# Editing an antibody Fv against a DUF982 domain-containing protein

The target is a DUF982 domain-containing protein from Hyphomicrobiales, possibly a single domain of it: MRDSWETPVKVMFNGDTRDSASTMDAADCVFSCCPEESGPVYDTAMRCFAEVFDERQSPTKARDAFVELIESSPSIEIVATR

The starting Fv, with heavy (HC) and light (LC) chains each numbered sequentially: VH: QVQLQESGPGLVAPSQSLSITCTVSGFSLTDAEINWVRQPPGKGLEWLGMILGPEAIAYNSALKSRLSISKDNSKSQVFLKMNSLHTDDTARYYCARTTQGGLAYWGQGTTLTVSS VL: DIVLTQSPASLSASVGETVTITCRASGNIYDELAWYQQKQGKSPQLLVYYADNLADGVPSRFSGSGSGTQYSLKINSLQPEDFGSYYCQHANLPRSTFGGGTKLEIK

Every structure here is predicted, and every effect is computed from the modelled interface rather than measured.

## Design 1: HC G53S/Q100N, LC R95Y

With HC G53S/Q100N and LC R95Y, predicted affinity is far lower than for the starting parent. In the parent, HC G53 in CDR-H2 grazes target M24 and D28, HC Q100 in CDR-H3 makes a backbone hydrogen bond to target D54, and LC R95 in CDR-L3 brushes target P35. The variant has no reliable pose, so the damage cannot be traced to one edit.

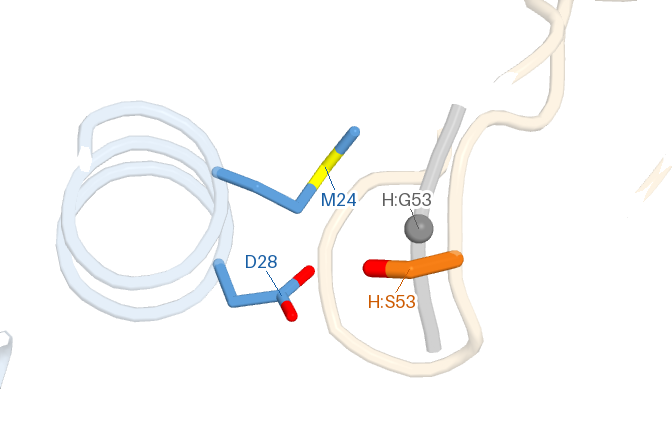
HC G53S laid onto the parent's pose, with the old residue gray, the new one orange, and target M24 and D28 blue. Each close-up shows one of several predicted models, with close polar atoms joined by dashes; only those that persist from model to model count as bonds in the text.

## Design 2: HC A56R/G101Y, LC E32Y

HC A56R/G101Y with LC E32Y is expected to hurt badly. In the parent, HC A56 sits against target A27, D28 and F31, the HC G101 backbone bonds to target D54, and LC E32 lies against target R47. Larger side chains may crowd these close approaches, though the variant's placement is too uncertain to show it.

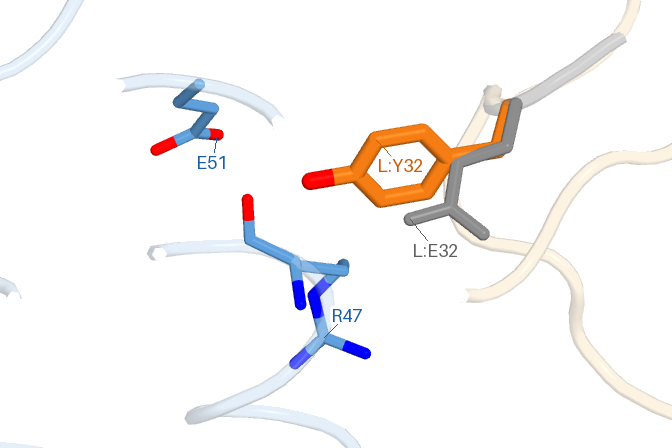
LC E32Y laid onto the parent's pose, beside target R47 and E51.

## Design 3: HC E55H, LC Y30W

Pairing HC E55H with LC Y30W reduces predicted binding. HC E55 in CDR-H2 forms a salt bridge with target R18 and hydrogen bonds to target D28 and S32, while LC Y30 in CDR-L1 rests on target R47. Histidine lacks the negative charge for that bridge, but without a dependable pose the cause stays open.

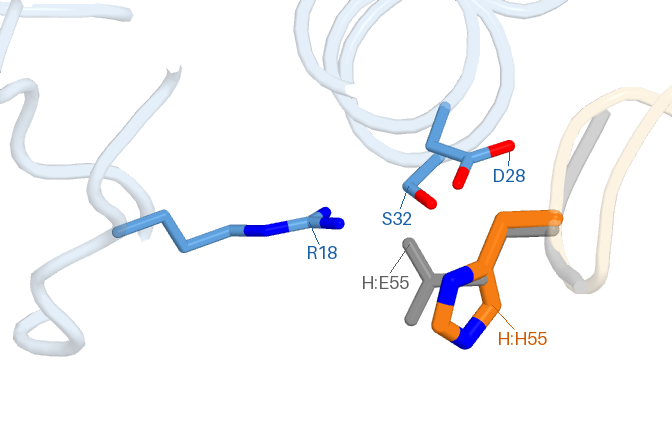
HC E55H with target R18, D28 and S32.

## Design 4: HC P54E/E55H, LC P94A

HC P54E/E55H with LC P94A gives higher predicted affinity and becomes the parent. HC 54 only skims target D28, as either proline or glutamate. HC H55 keeps its packing and backbone bond to target D28 but gives up target R18 and S32. In CDR-L3, LC A94 meets target Y42 and M46, where proline met F31 and Y42.

Elsewhere, HC D31 gains target M24 and LC Y50 settles against target D54, while HC A56 leaves target A27 and D28. Removing two prolines may let the loops seat differently, although no edit is isolated. The salt bridge to target R18 appears dispensable in this setting.

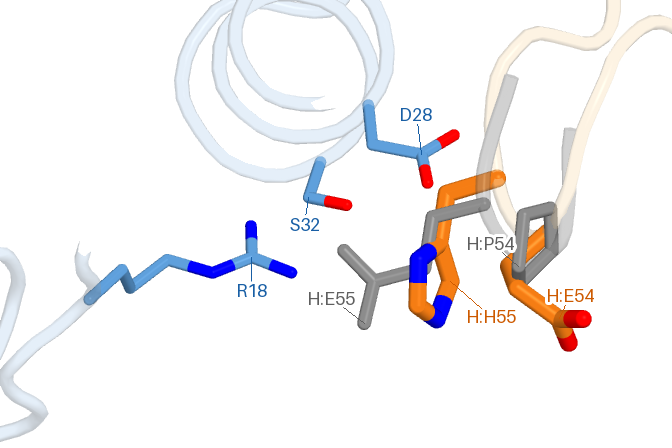
HC P54E/E55H with target R18, D28 and S32.

## Design 5: HC I57Q, LC Y50D/L93T

For HC I57Q with LC Y50D/L93T, predicted binding is sharply reduced, and no credible pose emerges. HC I57 hardly reaches target F31, but LC L93 nestles among target F31, M46, F49 and F53, and LC Y50 in CDR-L2 covers target E51, D54 and R56. Threonine probably fills the hydrophobic patch poorly, and aspartate would bring a negative charge close to two target acids.

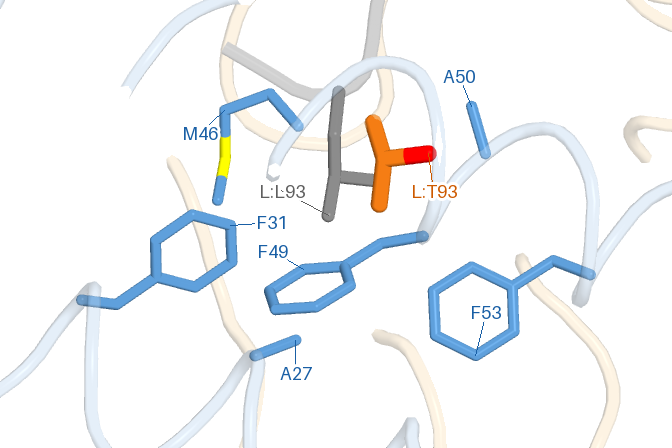
LC L93T among target F31, M46, F49 and F53.

## Design 6: HC E54P, LC Y30W

Predicted affinity is lower with HC E54P and LC Y30W. The restored proline lies closer against target D28, while the tryptophan only brushes target D43 and R47, in place of tyrosine's packing on R47. HC D31 also loses target M24, and LC Y50 loses its packing on target D54. Both contacts arrived with design 4, which suggests that HC 54 influences how the Fv sits.

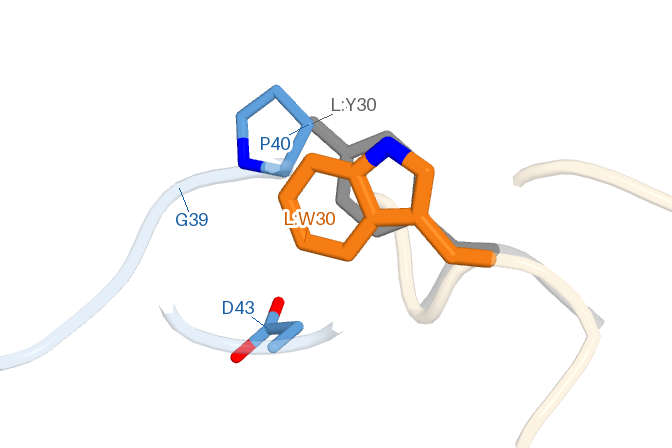
LC Y30W near target G39, P40 and D43, with the parent laid onto the new pose.

## Design 7: HC D31G/H55L/T98M

HC D31G/H55L/T98M gives much lower predicted affinity. Glycine removes the CDR-H1 side chain that touches target M24, leucine puts a nonpolar group where histidine meets target D28, and methionine lengthens a CDR-H3 residue at the edge of target D54. Any of these could be costly, and the model cannot place the variant with confidence.

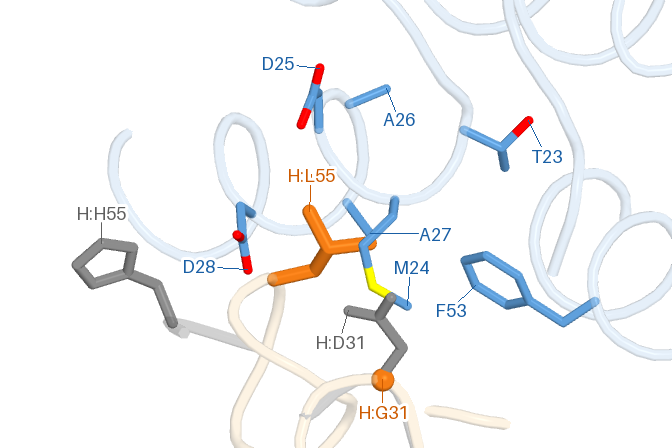
HC D31G/H55L laid onto the parent's pose, near target M24, D28 and F53.

## Design 8: LC N53D/L93I

LC N53D/L93I leaves predicted binding about unchanged, and the parent stays. In CDR-L2, LC D53 turns a glancing contact with target R56 into a salt bridge. LC I93 keeps leucine's hydrophobic partners and adds target A50. Isoleucine seems tolerated, but the extra contacts bring no net gain.

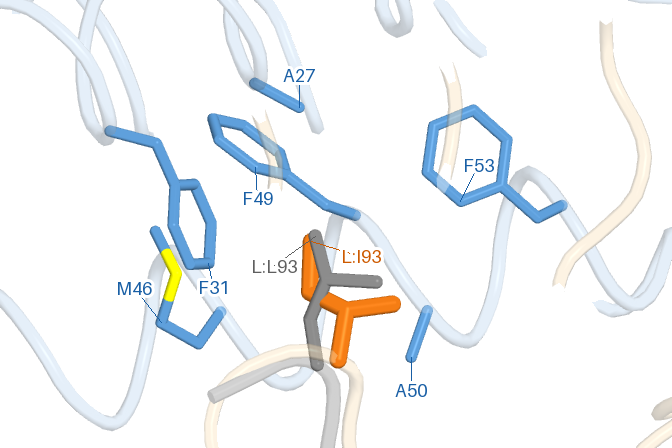
LC L93I among target F31, M46, F49, A50 and F53.

## Design 9: HC E33R, LC Y30W

HC E33R with LC Y30W greatly improves predicted binding, and both edits carry forward. HC E33 in CDR-H1 has no stable partner, whereas arginine forms a salt bridge with D54 on a target helix. LC W30 rests on target R47 as tyrosine does. LC L93 gains a hydrogen bond between its backbone and that of target M46, while HC M50 leaves target F31.

The charge reversal is the likelier cause, since it suits an acidic surface and LC Y30W also appears in two poorer designs. Neither edit is tested alone, however.

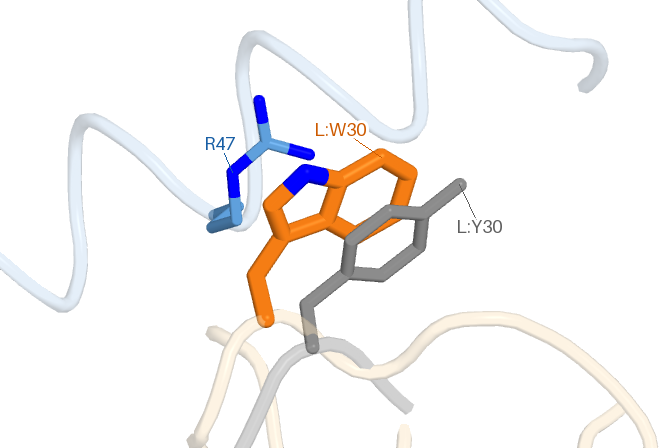
LC Y30W with target R47.

## Design 10: HC G53S/A56T

HC G53S/A56T is expected to help, and this design becomes the parent. HC S53 hydrogen-bonds to target D28, where glycine had no lasting contact. HC T56 retains alanine's packing on target F31 and bonds to both the side chain and backbone of target D28. LC R95 also gains a bond to the backbone of target E37.

Small hydroxyl side chains plausibly suit this spot because they donate to a carboxylate while adding little bulk. HC G53S was also part of design 1, so that loss probably reflects its companion edits or the earlier parent.

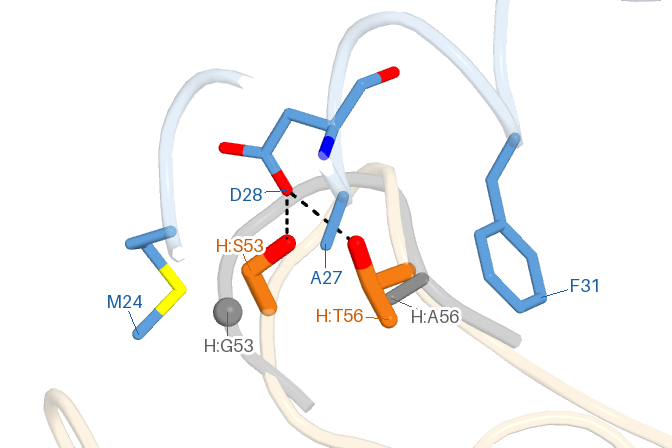
HC G53S/A56T with target M24, A27, D28 and F31.

## Design 11: HC R33Y, LC W30Q

With HC R33Y and LC W30Q, predicted affinity is far lower. Tyrosine trades the salt bridge to target D54 for packing on target A50 and F53, and LC 30 moves from target R47 to P40. The pose shifts, breaking the links from HC G101 to target D54 and from framework residue HC K64 to target E37. The new packing apparently cannot make up for the lost contacts.

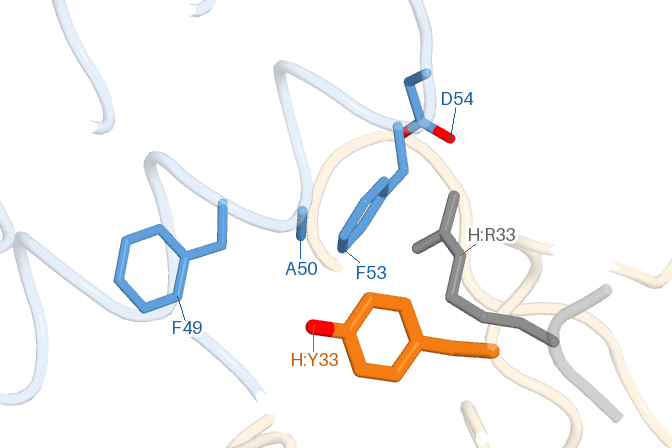
HC R33Y with target F49, A50, F53 and D54.

## Design 12: HC L52N/S53G

HC L52N/S53G is expected to hurt. HC L52 in CDR-H2 spans target M24 and F53, but asparagine keeps only M24, and glycine gives up serine's bond to target D28. New backbone bonds from HC H55 and T56 to that aspartate do not seem to compensate.

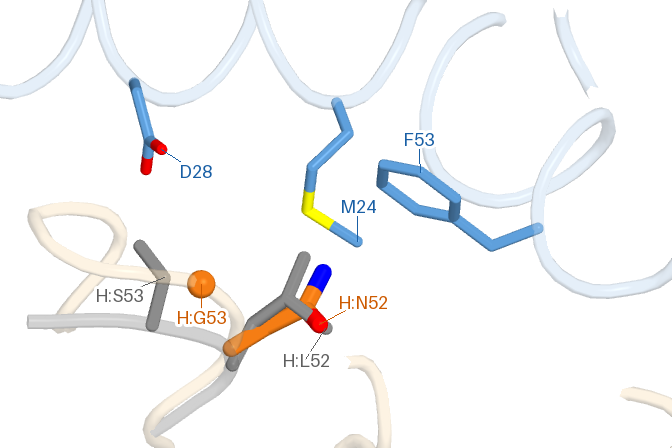
HC L52N/S53G with target M24, D28 and F53.

## Design 13: HC R33K/S53P, LC N92F

Combining HC R33K/S53P with LC N92F strongly reduces predicted binding. In a shifted pose, lysine pairs with target E55 instead of D54, and proline loses the bond to target D28. LC F92 extends its position's packing from target M46 to F31 and A50, and LC W30 gains target Y42 and D43. Meanwhile HC L52, H55 and T56 all lose contacts, so the light chain seems to gain at the expense of CDR-H2.

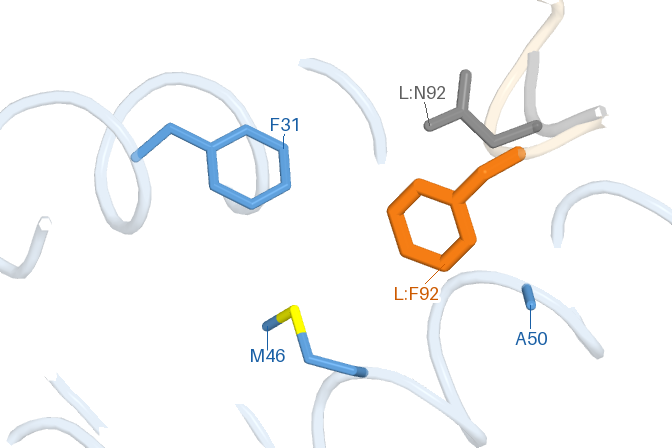
LC N92F with target F31, M46 and A50, with the parent laid onto the new pose.

## Design 14: HC S53P, LC N53S

HC S53P with LC N53S yields much lower predicted affinity. LC 53 remains at the fringe of target R56, which points to the heavy-chain edit. Proline touches target M24 but cannot donate a hydrogen bond to target D28. HC H55 and T56 also lose contacts with that aspartate, and HC L52 leaves target F53.

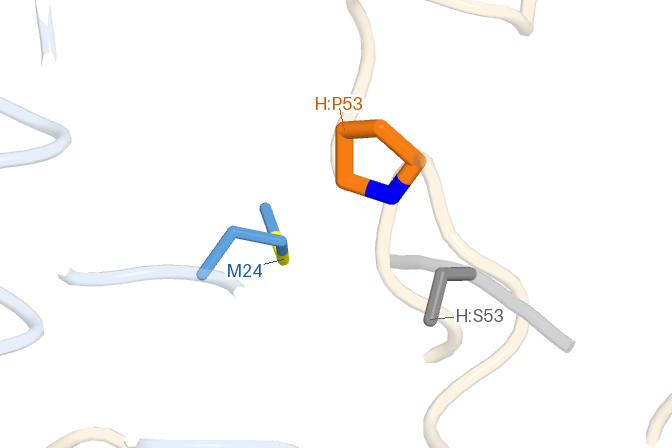
HC S53P beside target M24, with the parent laid onto the new pose.

## Design 15: HC R33K/S53K

Predicted binding is greatly reduced by HC R33K/S53K. HC K33 preserves the salt bridge to target D54, but HC K53 lies against target M24 instead of pairing with D28. HC H55 and T56 again lose contacts with target D28. Lysine may be too long for serine's place despite its complementary charge, though a cost at HC 33 cannot be excluded.

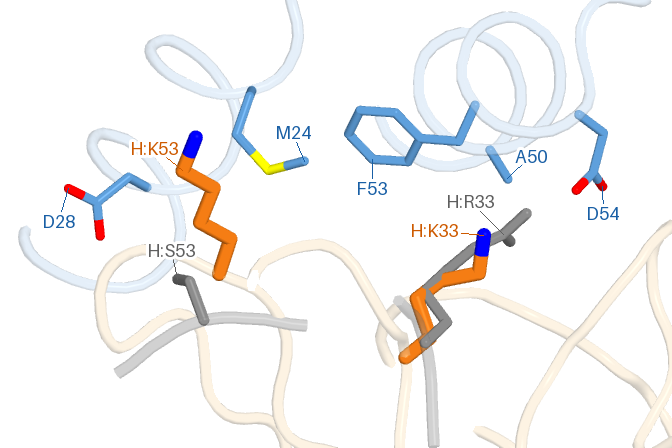
HC R33K/S53K with target M24, D28, F53 and D54.

## Design 16: HC H55R, LC W30Y

HC H55R with LC W30Y makes little difference to predicted affinity, so the parent is kept. Arginine stays against target D28 without histidine's hydrogen bond to target S32, and tyrosine takes over tryptophan's packing on target R47. Both positions appear to allow some variation, unless the effects cancel.

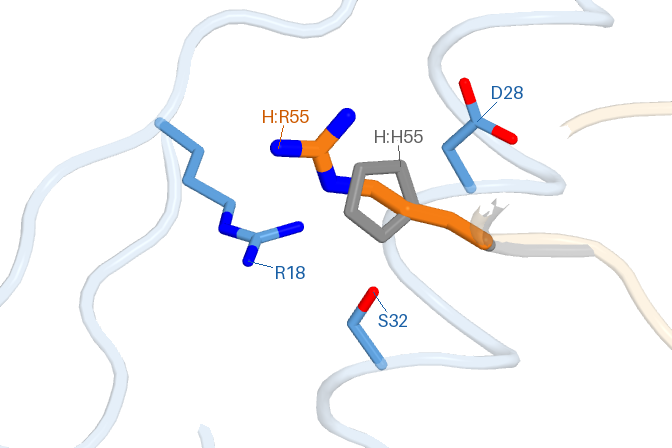
HC H55R with target R18, D28 and S32.

## HC E33R/G53S/P54E/E55H/A56T, LC Y30W/P94A

Design 10 is the best overall and includes the edits of designs 4 and 9. Its interface is confidently modelled, and its predicted affinity is far higher than at the start.

Its sequence: VH: QVQLQESGPGLVAPSQSLSITCTVSGFSLTDARINWVRQPPGKGLEWLGMILSEHTIAYNSALKSRLSISKDNSKSQVFLKMNSLHTDDTARYYCARTTQGGLAYWGQGTTLTVSS VL: DIVLTQSPASLSASVGETVTITCRASGNIWDELAWYQQKQGKSPQLLVYYADNLADGVPSRFSGSGSGTQYSLKINSLQPEDFGSYYCQHANLARSTFGGGTKLEIK

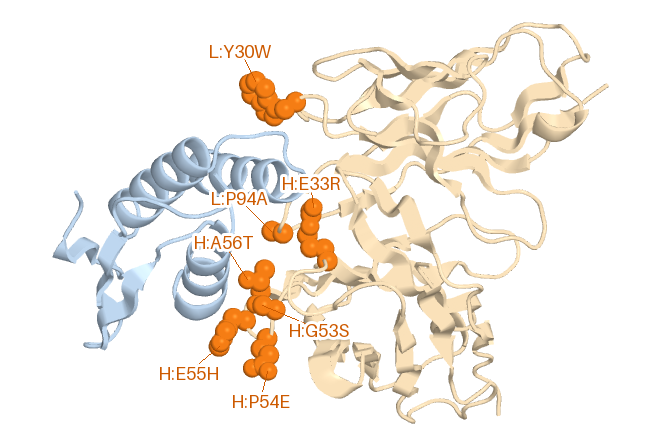
The whole final complex, with the target pale blue, the binder pale orange, and side chains that differ from the start as orange spheres.

The predictions favor a binder that engages two target aspartates and the nearby hydrophobic patch. Target D54 is best served by arginine at HC 33, supported by the HC G101 backbone and LC Y50. Target D28 favors small hydrogen-bond donors, serine at HC 53 and threonine at HC 56, with histidine or arginine at HC 55. The patch formed by target F31, M46, F49 and F53 suits leucine or isoleucine at LC 93, flanked by HC L52 and LC A94. Target R47 accepts tyrosine or tryptophan at LC 30.

The predictions disfavor proline or lysine at HC 53, tyrosine at HC 33, and polar replacements at HC 52 or LC 30, 50 and 93, though each was tried only alongside other edits. Above all, they argue against adding packing at the cost of the bonds to target D28 and D54.